Substitutions in a nanobody against a Bacillaceae DUF5659 protein

A loop cysteine, just ahead of a strand whose backbone is open to hydrogen bonding, marks this site on the DUF5659 domain-containing protein from Bacillaceae. The binder was a nanobody (VHH), changed step by step. All structures and effects on binding here came from a prediction model, not from laboratory measurements.

Target sequence: MSVNNIKNQLKTLCYYNNCEITHTFSKDGHPFLKVCCLKNTKTLQVTFVACQTIEYYEDVTKAASIIEKLINE

Starting nanobody: EVQLVESGGGLVQPGGSLRLSCAASGFPISYYFMSWVRQAPGKGLEWIGRIIGSVNALYNPSLESLVTISRDNSKNTLYLQMNSLRAEDTATYYCARVRGGTGGTPNLGDMDVWGQGTTVTVSS

This is the structural model for those sequences.
Amino acid sequence: MSVNNIKNQLKTLCYYNNCEITHTFSKDGHPFLKVCCLKNTKTLQVTFVACQTIEYYEDVTKAASIIEKLINE
Amino acid sequence: EVQLVESGGGLVQPGGSLRLSCAASGFPISYYFMSWVRQAPGKGLEWIGRIIGSVNALYNPSLESLVTISRDNSKNTLYLQMNSLRAEDTATYYCARVRGGTGGTPNLGDMDVWGQGTTVTVSS
């Protein structure tokens, strides 16, 4: 999955701006991380499925780059 | 059985460099945040840093210039590169698997699997 495709998906999440809309990214055919945009913010919440650890990103471009590298490595 | 085994510790002179390894078994490290922690003799645990993937590392600010965390997913192995070592870097070094928690510095209680540690002694 390309960085541009991921970036567009993340922009869609921030447009709705509520964590009830999530997108799941897979790695090796399995759910790997889930992303939503926190209500009333521009903050992306990234949840790693296996470990349940949460990371926050304020920059869609940075988040998309990191996600692309994580799912494709 | 989930297991972490550190290696590469030993005696090193001040100003030297050392790379520690942490071999993981029973789970793929690529799916987890992995952390390094150290304990100097007679002192508490000090968090060094954590990583997921090759690009998402976060370090203890006081150590950031001295250490680099990396991993080789094909070998299921985590590494800690240490440079310009000083006597105060003498410690037992542990790797740990992180579960739960939120962004930033992980709580030690969020580390669910620990290795036995490898001892580094920095001395002339």

Numbering is sequential along each chain and follows no antibody scheme. In the starting model, the nanobody's CDR1 laid Y31, Y32 and F33 against the target. CDR2 supplied a salt bridge from R50 to target E55 and reached toward a helix, while CDR3 ran alongside the target strand, bonding to the backbone of C51 and I54.

The first step combined S30Q, G100Q and G103F, and it ranked far worse than the start. Binder S30 had only grazed the target, but G100 had hydrogen bonded to target C51 and T53, and G103 to target I54. The model could not place the variant reliably. Side chains on both glycines may have disturbed that backbone pairing, though the effects could not be separated.

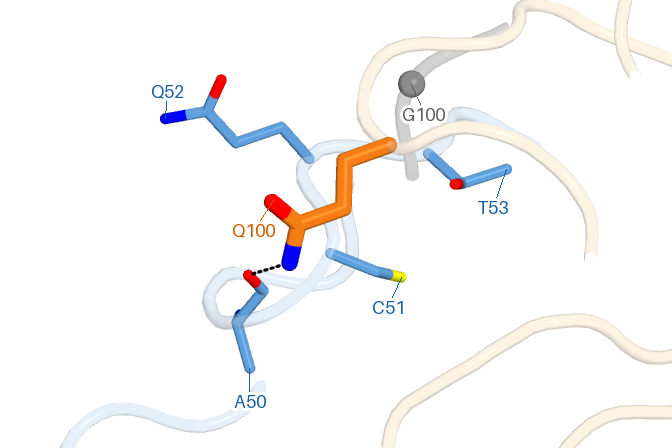
G100Q near target A50, C51, Q52 and T53, with the old residue in gray, the new side chain in orange and target residues in blue. These views use one predicted model apiece and draw its polar contacts as dashes; the text follows the consensus of the predictions, so the two can differ.

Y32M, F33K and G53W together made binding far less likely, by the model. Binder Y32 had rested on target A50 and C51, and binder F33 on target F48, T53 and E55. No dependable complex emerged. Losing both rings was a plausible cause, as was crowding from a tryptophan where glycine had skimmed target L70 and E73.

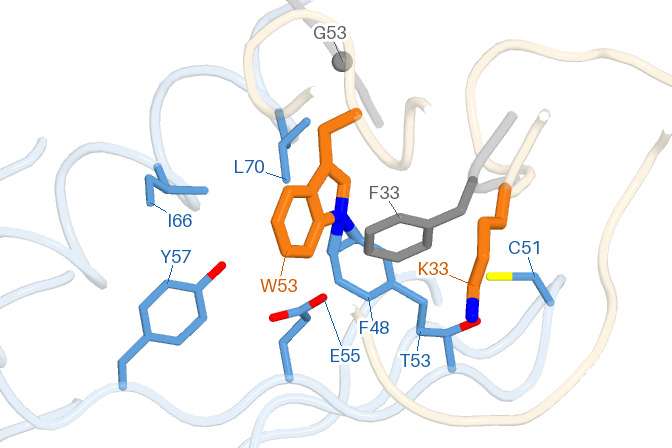
F33K and G53W, with target residues including F48, T53, E55 and L70.

Y31F, alone in CDR1, ranked better and became the current lead. The tyrosine had lain against target K27 and F32 and hydrogen bonded to target D28. Phenylalanine gave up that bond, kept the packing and added target H30, which suggested that the fit of the ring mattered more than its hydroxyl.

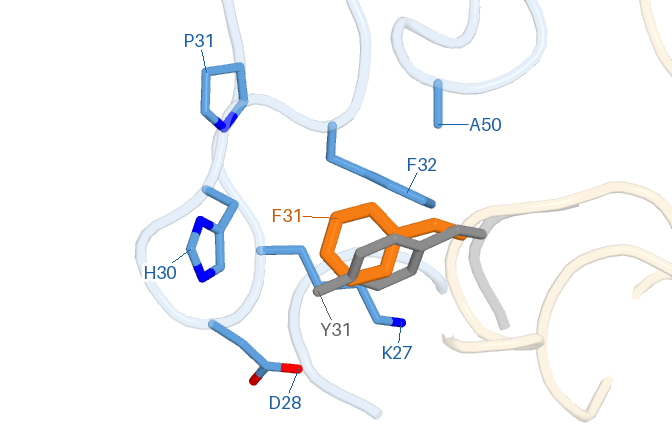
Y31F among target K27, D28, H30 and F32.

With S30N, F33N and I52Q added, the nanobody was predicted to bind far more weakly than the current lead. Binder F33 and I52 had both leaned on target F48, and the variant had no trustworthy docked position. Polar amides were probably poor cover for that aromatic ring.

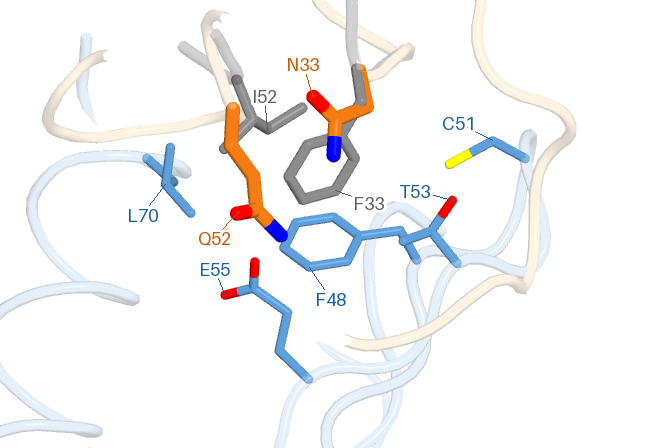
F33N and I52Q, overlaid on the earlier design's pose, near target F48, T53 and E55.

T102V in CDR3 left the ranking about level and was not kept. Threonine had brushed target I54 and Y56, whereas valine, similar in shape but nonpolar, settled against Y56. The closer contact brought no clear benefit by itself.

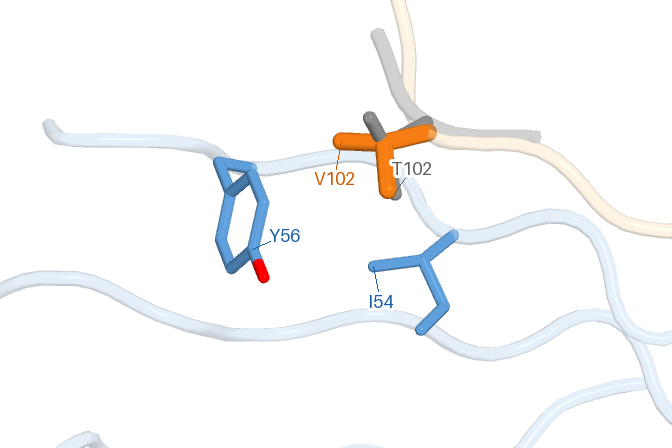
T102V beside target I54 and Y56.

The single substitution G100R was predicted to destabilize the complex severely. The glycine's backbone had bonded to target C51 and T53, and with arginine the model found no convincing arrangement. CDR3, as it then stood, apparently could not accommodate the long side chain while holding those bonds.

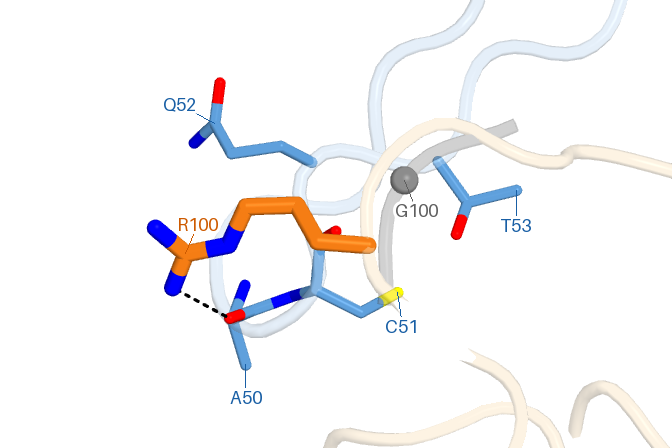
G100R near target A50, C51, Q52 and T53.

Next came the reversion F31Y with T102S and G109H, which ranked far worse. The restored tyrosine touched target F32 and A50 but lacked phenylalanine's contacts with K27 and H30. Binder S102 met the target only lightly, and position 109 had no lasting contact before or after. These modest shifts did not explain so large a drop.

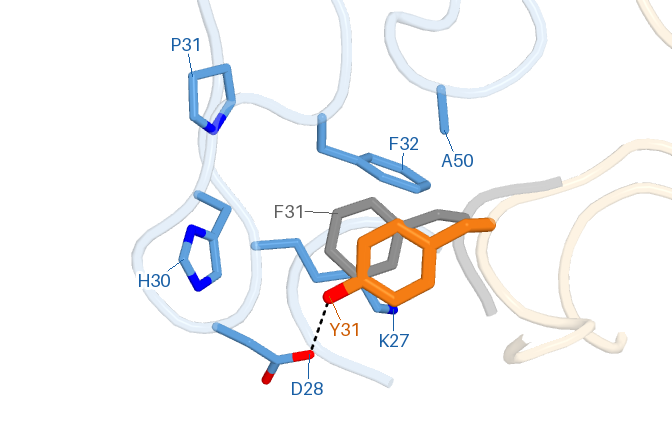
F31Y with target K27, H30, F32 and A50.

The model judged a variant carrying F33I, R50N and I52V much less likely to bind, and could not settle where it sat. Both binder side chains on target F48 had shrunk, and asparagine could not replace the charge that R50 offered target E55. Either loss might have been responsible.

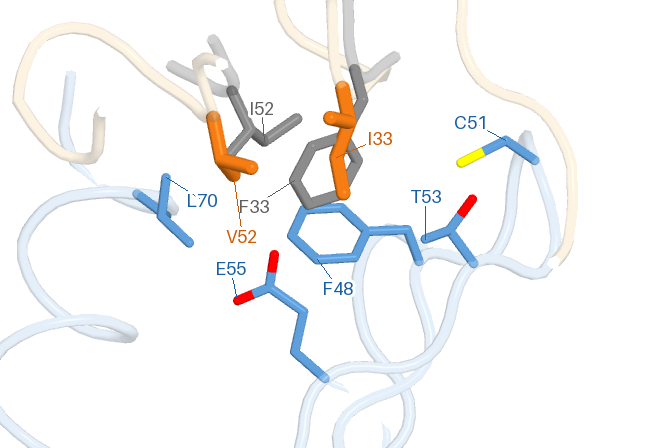
F33I and I52V near target F48, T53, E55 and L70.

I52F, G100Y and T102R also ranked far below the current lead. They put bulky groups at the contact with target F48, at the backbone link to target C51 and beside target Y56. Crowding was a reasonable guess, but there was no reliable structure to check it against.

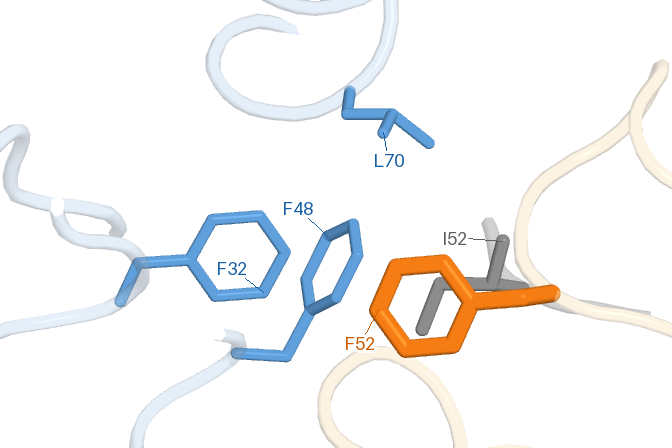
I52F with target F32, F48 and L70.

For Y32N, R50Q and V55A, predicted binding was far weaker and the placement uncertain. The set removed the ring on target A50 and C51, neutralized the partner of target E55 and shortened the side chain touching target K69. Each plausibly cost some of the interface.

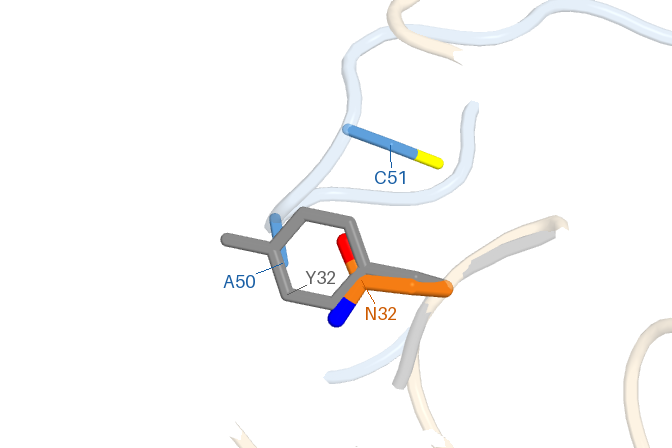
Y32N, superimposed on the earlier design's pose, beside target A50 and C51.

Combining F31Q, R50H and G100H was predicted to destabilize the complex greatly, and gave no credible binding geometry. Glutamine lacked the ring that had met target K27, H30 and F32. Histidine, shorter than arginine and mostly neutral, was probably a poor partner for target E55, and the other histidine may have disturbed the backbone bond to target C51.

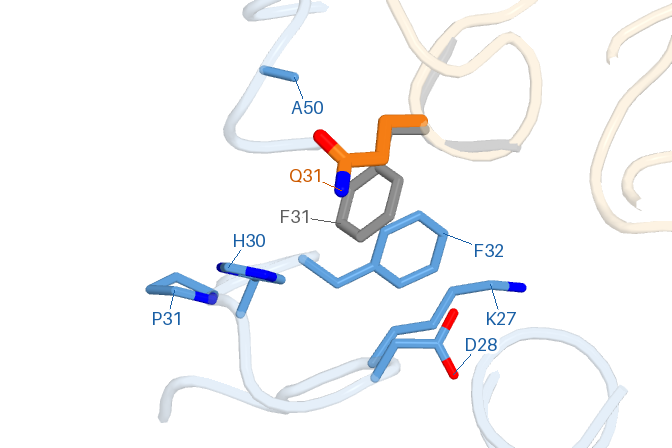
F31Q, placed on the earlier design's pose, near target K27, H30 and F32.

Y32F, S54T and G101N ranked far worse, so the current lead still carried only Y31F. The binder's new F32 stayed on target A50 and C51, and its T54 kept the hydrogen bonds to target E73 while adding packing there. Binder N101 retained the backbone bond to target I54 and lay against target T53, which lost its hydrogen bond with binder G100. With so much preserved, the contacts left the size of the decline unexplained.

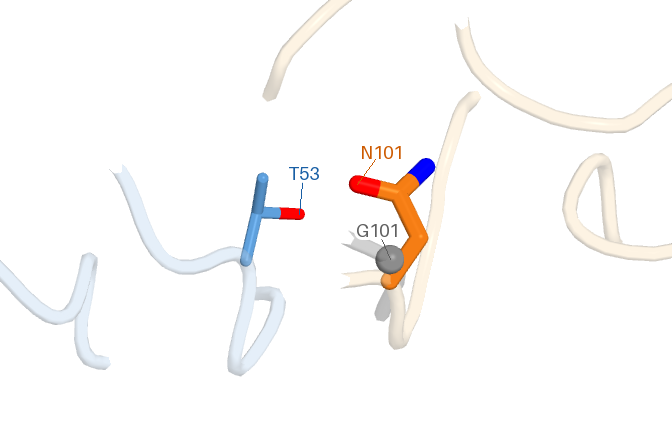
G101N next to target T53.

I52M in CDR2 made little difference to the ranking and was set aside. Methionine kept the contact with target F48 and reached L70, while binder F31 picked up target A50 and binder T102 picked up target Y56. This hydrophobic patch seemed to accept either side chain.

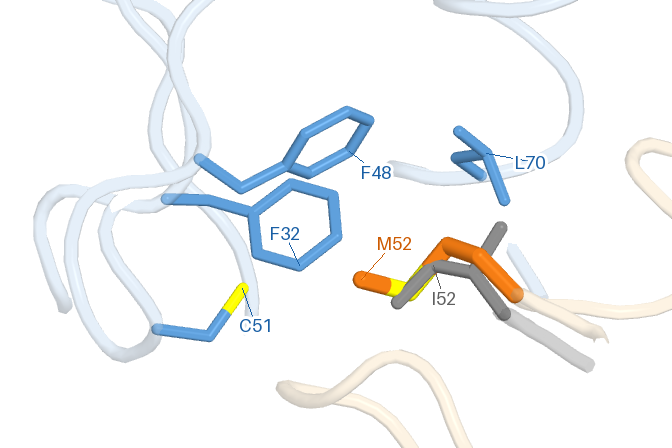
I52M among target F32, F48, C51 and L70.

When I52M was joined by V98I and G101M, the nanobody was predicted to bind more tightly, and all three entered the current lead. Binder M52 touched target F32, F48 and L70, while I98, like the valine before it, hardly reached target C51 and T53. Binder M101 kept the backbone bond to target I54 and laid its side chain over T53. The added contacts with target A50 and Y56 reappeared.

Since I52M alone had been neutral, the gain probably involved the CDR3 substitutions, perhaps through methionine covering the threonine's methyl group. Binder G100 again lost its bond to target T53, so that bond was evidently dispensable.

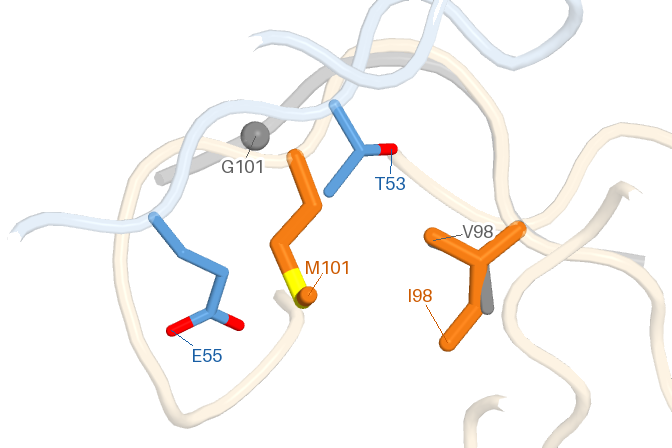
G101M and V98I near target T53 and E55.

G100R, T102V and D110N, made on that design, ranked better and were carried forward. Binder R100 kept the backbone bond to target C51 and both packed against and hydrogen bonded to target Q52, which also gained a bond from binder R99. Binder V102 covered target I54 as well as Y56. Position 110 made no persistent contact in either form.

G100R alone had ranked far worse, so its effect depended on the surrounding sequence. The I98 and M101 background may have seated the loop differently, or the accompanying substitutions may have helped. No single one could be credited.

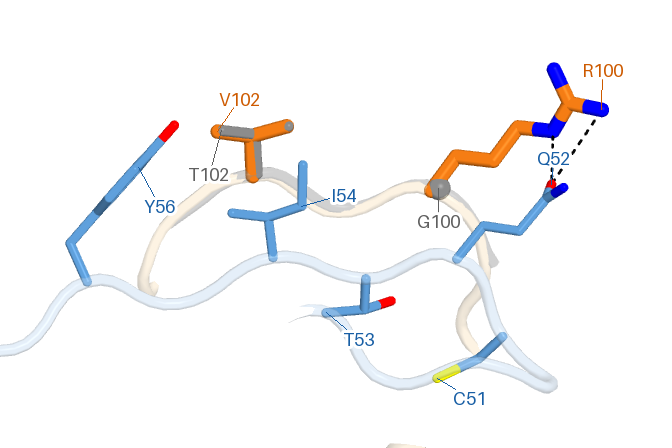
G100R and T102V along target C51, Q52, T53, I54 and Y56.

The reversion M52I was about as likely to bind, by the model, and methionine stayed. Isoleucine touched the same target residues, F48 and L70, although binder N56 lost a hydrogen bond to target E55. The two side chains had now ranked alike in different backgrounds.

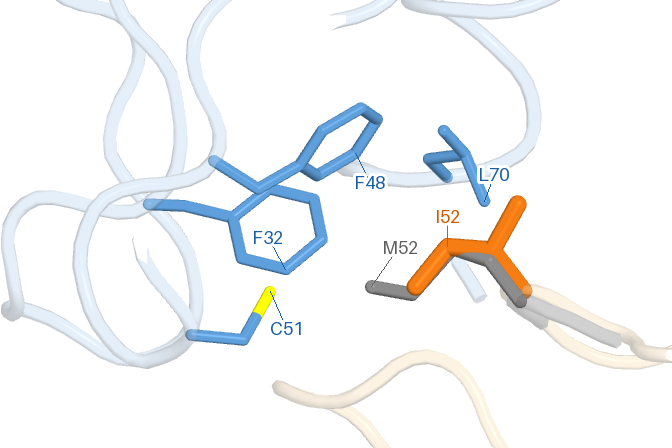
M52I with target F32, F48, C51 and L70.

The best design overall carried Y31F, I52M, V98I, G100R, G101M, T102V and D110N. It ranked far better than the start, with moderate confidence in its predicted interface.

Final nanobody: EVQLVESGGGLVQPGGSLRLSCAASGFPISFYFMSWVRQAPGKGLEWIGRIMGSVNALYNPSLESLVTISRDNSKNTLYLQMNSLRAEDTATYYCARIRRMVGGTPNLGNMDVWGQGTTVTVSS

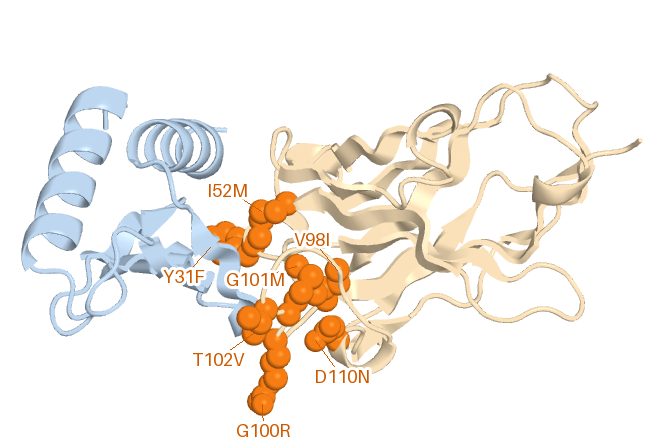
The whole final complex, with the target in pale blue, the binder in pale orange and side chains that differ from the start as orange spheres.

The predictions favored a binder whose CDR3 backbone, at positions 100, 101 and 103, paired with target C51 and I54. The best version added nonpolar side chains at 101 and 102, over target T53, I54 and Y56, and arginines at 99 and 100 engaging target Q52. Arginine at 100 was favored only alongside other loop changes, and every variant that enlarged that position in the original CDR3 ranked far worse.

Elsewhere on the binder, the model preferred phenylalanine to tyrosine at 31 and accepted isoleucine or methionine at 52, against target F48. The leading designs all retained aromatic rings at 32 and 33, arginine at 50 for target E55, serine at 54 for target E73 and valine at 55 for target K69, though these were only ever changed in combinations. On that evidence, the things to avoid were removing the CDR1 rings, putting polar side chains against target F48 and giving up the salt bridge.